# Mutating a minibinder against a Laceyella helix-turn-helix protein

The target was a helix-turn-helix domain-containing protein from Laceyella, possibly one domain of a larger chain. Its binding site combined hydrophobic helical surfaces, short strands and adjoining loops, bordered by charged side chains.

Target sequence: MAVFSERLKALRKAKKLTQQQIADRFGITKSAVSRWESGVIQPDIDKIKEIADFFDVTIDFLLGNDANQENKDKKNADLVDLLEEIKKRPYVIDPKTGEAKYIPKERLKIINDLIEGYLREEGILPDDNGNGEDCAGSL

Starting binder: PNPYYVDVNDEAQVYRKGRLLVREIRRVGKERGVSPRETIYYIEAAVAAMLDGENPEEYIEYMKRKYQ

Here is the predicted structure of the unmutated complex.
């Protein structure tokens, strides 16, 4: 419940949309959107599907069924999980302000490629061709 | 002046400048003891700013101030 309300609000702000614009998009009142974002009411499953499709996220993301939170804080597994989350979400979180910013899919690819490069330099991701064949010097 | 300015239609320039930006953020992060997890958030935000035509050096300077 609280997860849906907060994720809806974050997604809306990431696209720089007002509550009225969301209301117009889904054919509902601004008051209904406000109640969704405050947790007073929850939309039905059909509406949740429409919301997920509009924001290009999964229903599981909206409802908080991504239950691997403890992996985000600990080790190399946390970093691989973080990369997989970044690949799936349509926004970044600004570390200066904590605000979400929508990212078009084309730019997400560039960001993800650069993060993979960083993780390979850190030794967290293996190179796809991680052979050291030039080290074989003997004959 | 923005040393990370890119023409977003020039994909080779975007990746070249992006790699330089990531290298600098990685270097500052190691200097200041920033975890790789936090460093990824700075990389993500800084690259997004670069692609929007904004100056991503704001994130590098913020890291230097926050992690003195």
């Amino acid at each position: 419940m609280a997860v849906f309300s907060e994720r809806l609000k974050a997604l809306r702000k990431a696209k720089k949309l007002t509550q009225q614009q969301i209301a117009d998009r889904f054919g509902i009142t601004k008051s209904a959107v406000s109640r969704w974002e405050s947790g007073v009411i929850q939309p039905d499953i059909d509406k949740i599907k429409e919301i997920a499709d509009f924001f290009d996220v999964t229903i599981d993301f909206l409802l908080g069924n991504d239950a691997n939170q403890e992996n985000k804080d600990k080790k190399n597994a946390d970093l691989v999980d973080l990369l997989e989350e970044i690949k799936k979400r349509p926004y970044v979180i600004d570390p200066k302000t904590g605000e979400a910013k929508y990212i078009p899919k084309e730019r997400l690819k560039i960001i993800n490629d650069l993060i993979e490069g960083y993780l390979r330099e850190e030794g967290i991701l293996p190179d796809d061709n991680g052979n050291g064949e030039d080290c074989a010097g003997s004959l | 002046p923005n040393p990370y300015y890119v023409d977003v239609n020039d994909e080779a320039q975007v990746y070249r400048k992006g790699r330089l930006l990531v290298r600098e953020i990685r270097r500052v992060g190691k200097e200041r003891g920033v975890s790789p997890r936090e460093t990824i958030y700075y990389i993500e935000a800084a690259v997004a700013a670069m692609l929007d035509g904004e100056n991503p050096e704001e994130y590098i300077e913020y890291m230097k101030r926050k992690y003195q």

All structures and effects on binding described here were computed, and none was measured. The binder had 68 residues, and all higher residue numbers below belong to the target.

Initially, the binder's second helix lay across target Leu82, Ile86, Val92, Ile111 and Ile115. Its first helix ran from target Ile110 past Tyr118 to the acidic Glu121 and Glu122, while its third met the loop bearing Pro95 and Lys96.

## Design 1: Leu19, Leu37 and Tyr43

Leucine in place of both Arg19 and Arg37, with tyrosine in place of Ile43, was predicted to impair binding relative to the start. Leu19 reached target Tyr118, Leu37 added Asp78 to its neighbours, and position 43 shifted from Tyr118 to Ile115. Binder Arg26 lost its salt bridge to Glu121 and Val14 left Ile110, losses that may have outweighed the new packing.

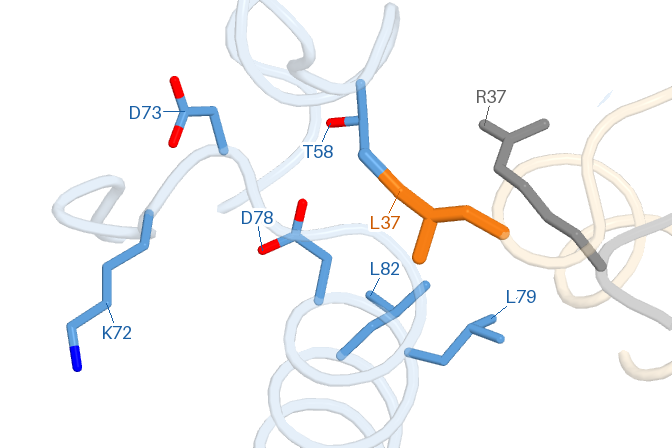
Leucine in place of Arg37 near Asp78, Leu79 and Leu82, with the old side chain gray, the new one orange and target residues blue. Throughout, dashed lines are the polar contacts of just the one model drawn; only those that persist from model to model count as bonds in the text.

## Design 2: Tyr19 and Trp45

Tyrosine in place of Arg19 and tryptophan in place of Ala45 left predicted affinity about the same. Tyr19 settled against target Leu114, and the tryptophan covered Val92 through Pro95 as well as Lys101. Binder Tyr59, however, lost its packing against Asp94 and Pro95, so one aromatic ring may simply have displaced another.

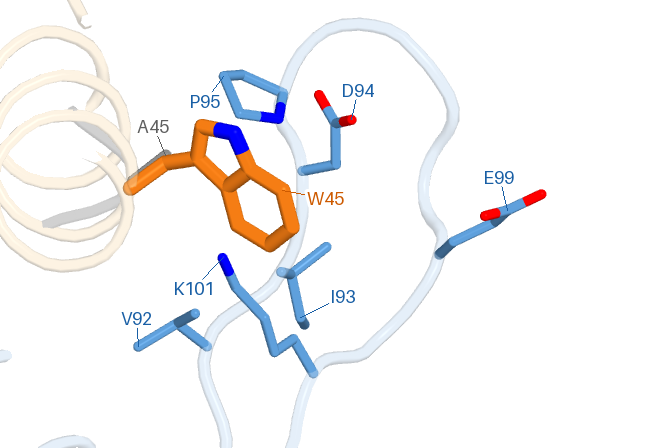
Tryptophan in place of Ala45, beside target Val92 through Pro95 and Lys101.

## Design 3: Gln37, Trp41 and Lys44

No appreciable change in binding was predicted for glutamine in place of Arg37, tryptophan in place of Tyr41 and lysine in place of Glu44. Along the second helix, Gln37 kept target Leu79 and Leu82, while position 41 moved from Leu82 to Ile86 and Arg89. Lys44 exchanged a salt bridge with Arg89 for hydrogen bonds to the backbone of Ile86, Arg89 and Tyr91. Gains and losses may have cancelled.

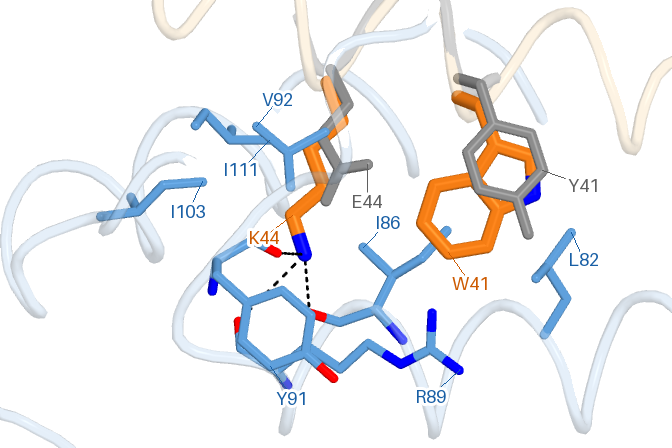
Lysine in place of Glu44 and tryptophan in place of Tyr41, near target Ile86, Arg89 and Tyr91.

## Design 4: Leu47, Thr48 and Asp54

Leucine in place of Val47, threonine in place of Ala48 and aspartate in place of Glu54 were expected to leave affinity much as it was. Leu47 retained target Ile111 and Leu114, and Thr48 met Val92 and Lys101, while Asp54, in a loop, found no lasting partner. Packing lost at binder Pro36, Glu44 and Leu51 perhaps offset the additions.

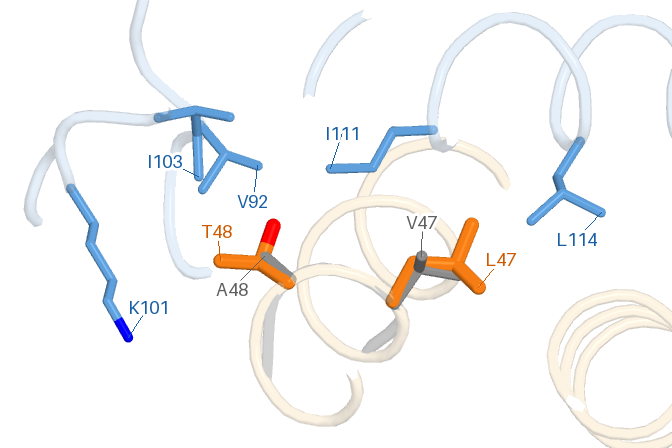
Leucine in place of Val47 and threonine in place of Ala48, near target Val92, Lys101, Ile111 and Leu114.

## Design 5: Phe15, Phe48 and Gln58

With phenylalanine in place of both Tyr15 and Ala48, and glutamine in place of Glu58, predicted binding held steady. Phe15 traded a hydrogen bond to target Asp113 for contact with Leu114, and Phe48 lay among Val92, Lys101, Ile103 and Ile111. The extra packing came with fewer charge pairs: Gln58 only hydrogen-bonded to Lys96, and binder Asp52 lost its bridge to Lys101.

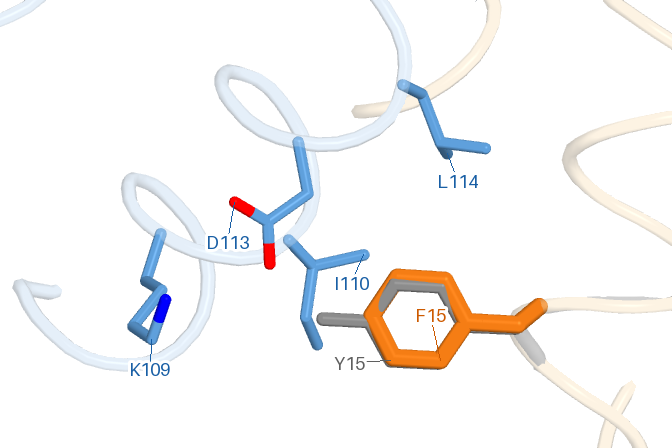
Phenylalanine in place of Tyr15, beside target Ile110, Asp113 and Leu114.

## Design 6: Phe15

On its own, phenylalanine in place of Tyr15 made little difference to expected affinity. The ring stayed against target Ile110 and Asp113 and added Leu114. The hydroxyl's bond to Asp113 therefore seemed dispensable, or replaceable by nonpolar contact.

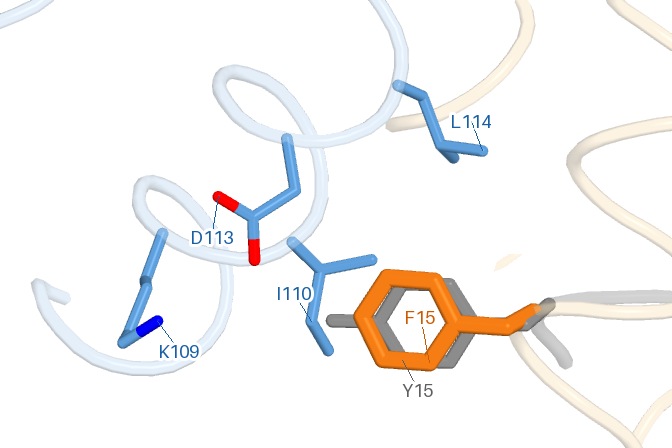
Phenylalanine in place of Tyr15, with target Lys109, Ile110, Asp113 and Leu114.

## Design 7: Gln37, Ile44 and Glu59

Glutamine in place of Arg37, isoleucine in place of Glu44 and glutamate in place of Tyr59 were expected to reduce affinity. Gln37 left target Leu82 for Lys74, and Ile44 gained Ile115 but could not pair with Arg89. On the third helix, Glu59 bridged to Lys96 but gave up tyrosine's contact with Pro95 and hydrogen bond to Asp94. Its negative charge beside Asp94 was a plausible, though unisolated, penalty.

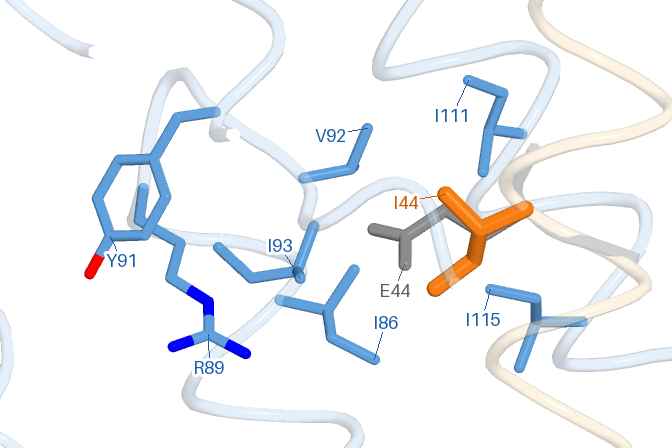
Isoleucine in place of Glu44, among target Ile86, Val92, Ile111 and Ile115.

## Design 8: Met19

Methionine in place of Arg19 was predicted to be roughly neutral for binding. Where arginine had only grazed target Leu114, methionine rested against it and Gly117. Elsewhere, binder Arg26 lost its bridge to Glu121 and Pro36 left Tyr118, possibly cancelling any gain.

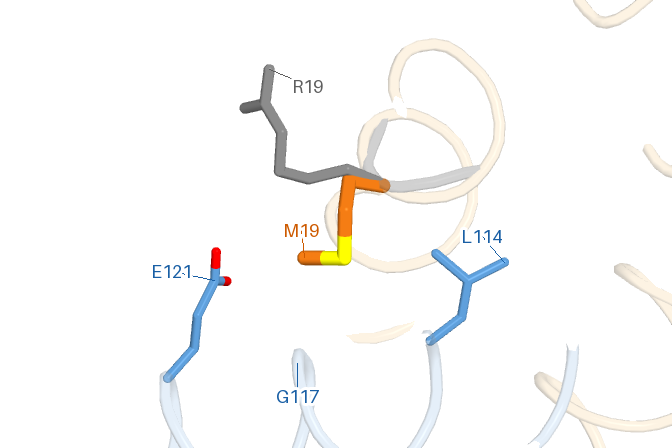
Methionine in place of Arg19 near target Leu114, Gly117 and Glu121, with the old binder overlaid on the new pose.

## Design 9: Phe15 and Met40

Phenylalanine in place of Tyr15 together with methionine in place of Ile40 scarcely altered predicted affinity. Phe15 behaved as before. The longer, flexible Met40 kept target Leu82 and Tyr118 and exchanged Ile115 for Leu79, Leu83 and Leu119, suggesting that this hydrophobic patch accepted either shape.

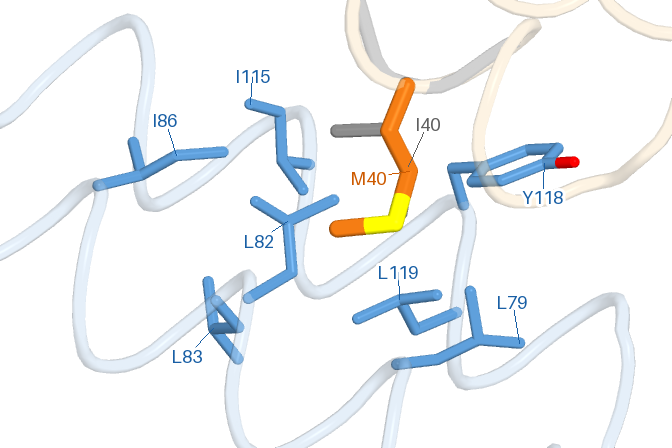
Methionine in place of Ile40 near target Leu79, Leu82, Tyr118 and Leu119, with the old binder overlaid on the new pose.

## Design 10: Leu36

For leucine in place of Pro36, the prediction was essentially unchanged binding. At the beginning of the second helix, leucine reached target Leu79, Glu122 and Ile124 instead of Tyr118. It could touch the glutamate but offered nothing to complement its charge.

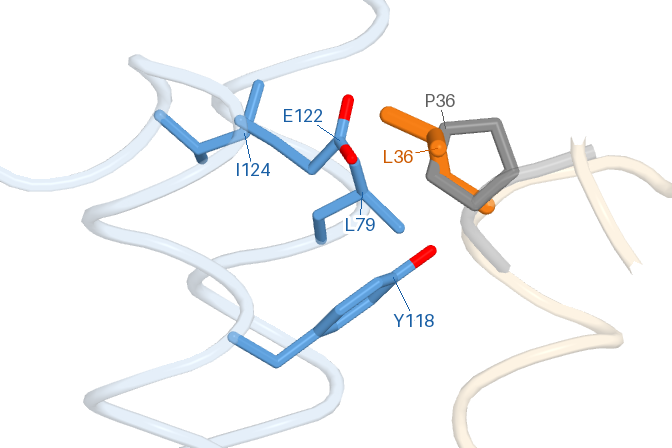
Leucine in place of Pro36, near target Leu79, Tyr118, Glu122 and Ile124.

## Design 11: Glu62

Glutamate in place of Tyr62 was expected to leave affinity about level, so the start remained the running best. Either side chain leaned from the third helix against target Lys96, and the glutamate formed no salt bridge there. A new bridge between binder Glu54 and target Lys101 brought no evident benefit.

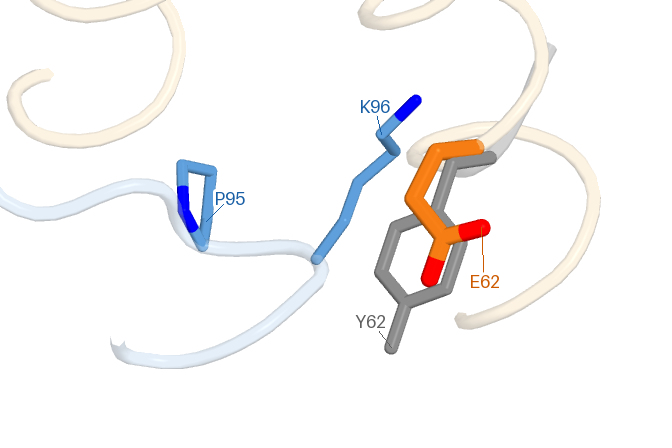
Glutamate in place of Tyr62, beside target Pro95 and Lys96.

## Design 12: Gln44

Glutamine in place of Glu44 was predicted to improve binding, and this design became the running best. Glutamine kept target Ile86, Val92 and Ile111 and added Ile115, while the salt bridge to Arg89 disappeared. Stripping water from a carboxylate in such hydrophobic surroundings probably cost more than the bridge repaid. A neutral amide of similar size would be easier to bury.

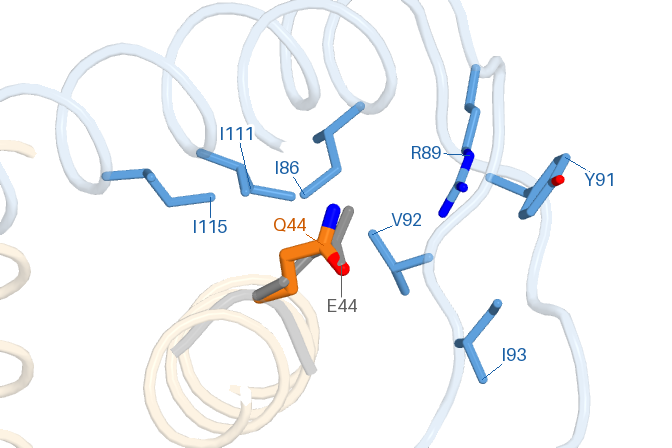
Glutamine in place of Glu44, among target Ile86, Arg89, Val92, Ile111 and Ile115.

## Design 13: Tyr32 and Lys36

Added to Gln44, tyrosine in place of Arg32 and lysine in place of Pro36 were expected to enhance affinity, and both were carried forward. Position 32 had no stable target contact before or after. Lys36 kept target Leu79, left Tyr118 and formed a salt bridge with Glu122. That pairing, unavailable to the earlier leucine, was the likelier explanation, although the mutations were never separated.

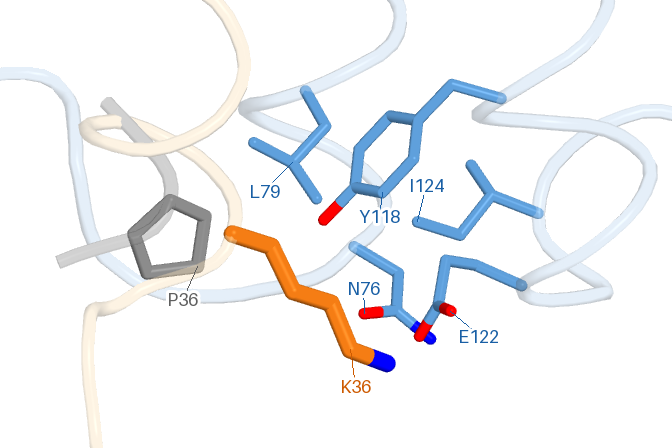
Lysine in place of Pro36, near target Leu79, Tyr118 and Glu122.

## Design 14: Glu26, Gln37 and Met51

Glutamate in place of Arg26, glutamine in place of Arg37 and methionine in place of Leu51 were predicted to impair binding compared with the running best. The charge reversal on the first helix turned salt bridges with target Glu121 and Glu122 into likely repulsion. Gln37 also lost Leu79, and Met51 gained Ile111 but lacked the backbone hydrogen bond to Arg107, so the cost may have been shared.

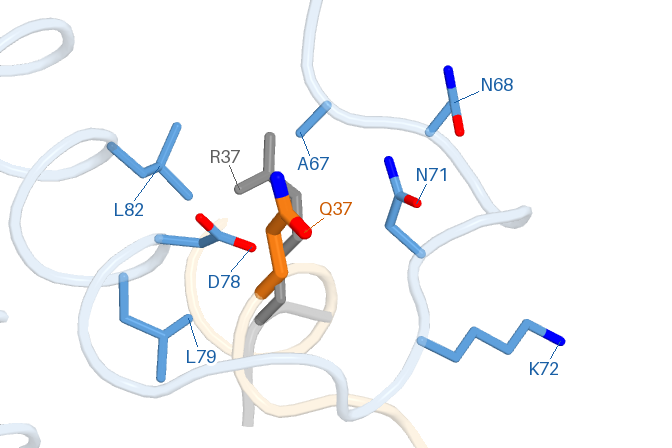
Glutamine in place of Arg37, near target Asp78, Leu79 and Leu82.

## Design 15: Gln1, Phe42 and Lys44

Glutamine in place of Pro1, phenylalanine in place of Tyr42 and lysine in place of Gln44 were predicted to improve binding, giving a new running best. Position 1 stayed off the interface, and Phe42 preserved contact with target Pro95. Lys44 lay among Ile86, Val92, Ile103, Ile111 and Ile115 and hydrogen-bonded to the backbone of Ile86, Arg89 and Tyr91. Binder Arg37 gained hydrogen bonds to the backbone of Asp73 and Asn76, and Tyr41 also bonded to Asp73.

Lysine plausibly suited this pocket because its hydrocarbon stem could cross the nonpolar lining while carbonyl oxygens satisfied its charged tip. It was never tested alone, however, and had brought no net gain in design 3, where Arg37 and Tyr41 were replaced.

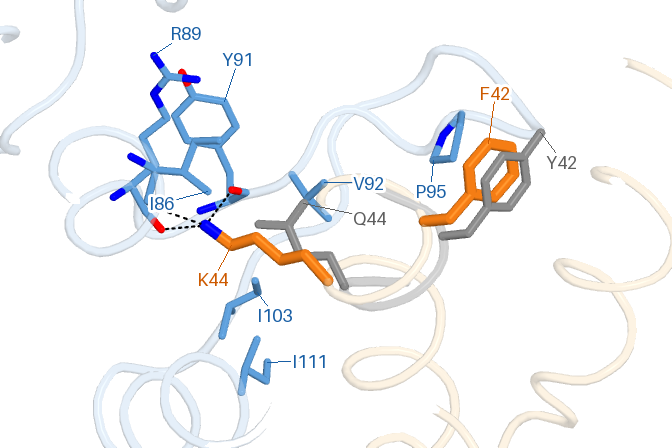
Lysine in place of Gln44 and phenylalanine in place of Tyr42, near target Ile86, Arg89, Tyr91 and Pro95.

## Design 16: Glu44 and Glu52

Glutamate in place of both Lys44 and Asp52 was expected to reduce affinity, and neither mutation was kept. Glu44 recovered the bridge to target Arg89 but forfeited lysine's backbone bonds, and the binder's links to Asp73 and Asn76 vanished too. Glu52 still paired with Arg107 and now touched Lys101, leaving position 44 the main suspect, consistent with design 12.

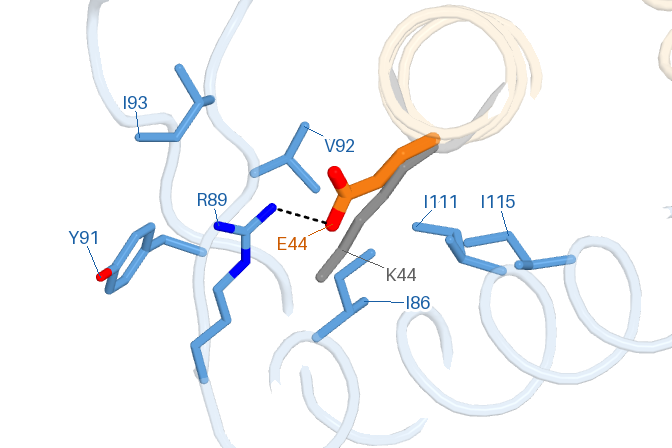
Glutamate in place of Lys44 near target Ile86, Arg89 and Tyr91, with the old binder overlaid on the new pose.

## Design 17: Ile22, Leu42 and Glu45

Isoleucine in place of Val22, leucine in place of Phe42 and glutamate in place of Ala45 were predicted to impair binding severely. Ile22 added target Leu114, but positions 42 and 45 both lost Pro95, and Glu45 set a charge against nonpolar Val92. Uncovering the proline probably mattered, as may the loss of binder Arg37's hydrogen bonds.

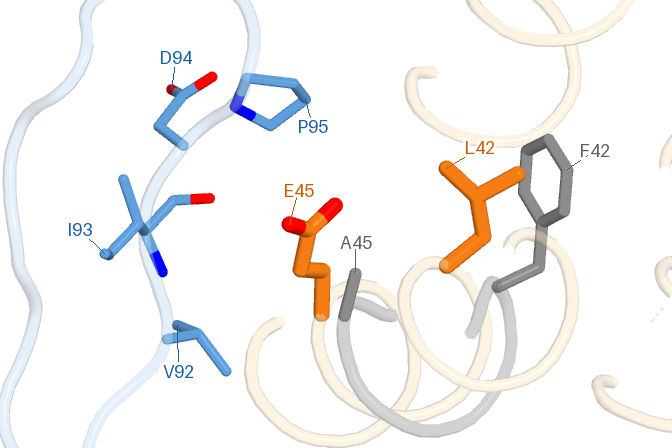
Glutamate in place of Ala45 and leucine in place of Phe42, near target Val92 through Pro95.

## Design 18: Phe41, Arg42 and Phe58

Phenylalanine in place of both Tyr41 and Glu58, with arginine in place of Phe42, was expected to reduce affinity sharply. Phe41 kept target Ile86 but could not hydrogen-bond to Asp73, and Phe58 gained Pro95 at the expense of the Lys96 salt bridge. Position 42 again lost Pro95, hinting that a flat ring mattered there, although binder Arg37 also lost its hold on Asp73, Asn76 and Leu79.

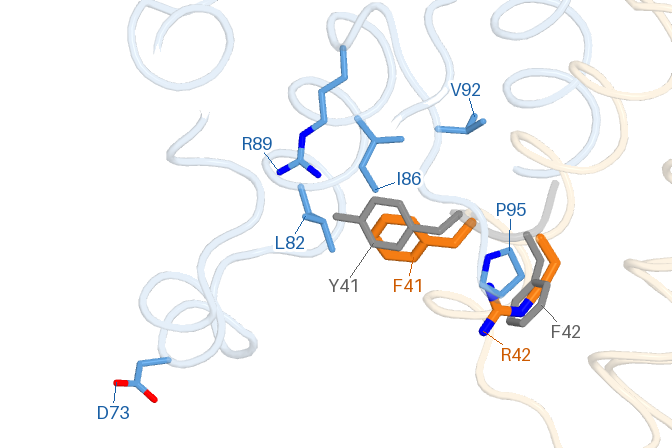
Phenylalanine in place of Tyr41 and arginine in place of Phe42, near target Asp73, Ile86 and Pro95.

## The final design and the target's preferences

Design 15 was the overall best, carrying Gln1, Tyr32, Lys36, Phe42 and Lys44. It was predicted to bind far better than the start, and its interface was modelled with confidence.

Final binder: QNPYYVDVNDEAQVYRKGRLLVREIRRVGKEYGVSKRETIYFIKAAVAAMLDGENPEEYIEYMKRKYQ

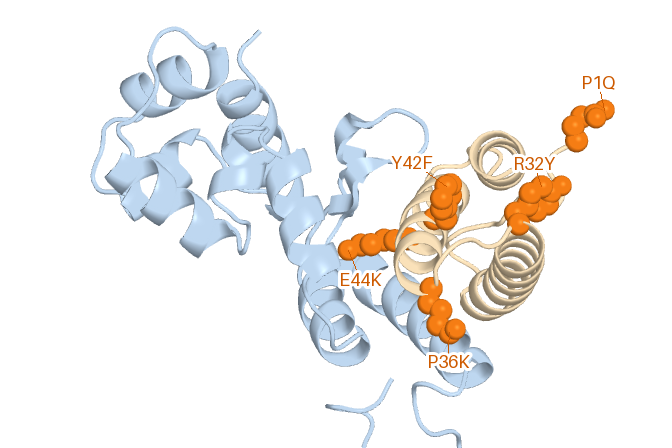
The final complex, with the target pale blue, the binder pale orange and side chains that differ from the start as orange spheres.

The predictions favored a second helix with hydrophobic Ile40, Ile43, Val47 and Leu51 along the target helix bearing Ile111, Ile115 and Tyr118. At position 44 they preferred glutamine to glutamate, and the best design had lysine reaching the target backbone, with Arg37 and Tyr41 retained. Around target Pro95, they favored designs keeping aromatic rings at 42 and 59 and an uncharged residue at 45. Opposite the acidic Glu121 and Glu122, they favored positive side chains at 26, 30 and 36.

Extra nonpolar contact at 15, 19, 40, 45 or 48 brought no predicted gain. The features to avoid, judged mostly from combined mutations, were acidic residues at 26, 44, 45 and 59, and loss of the ring at 42.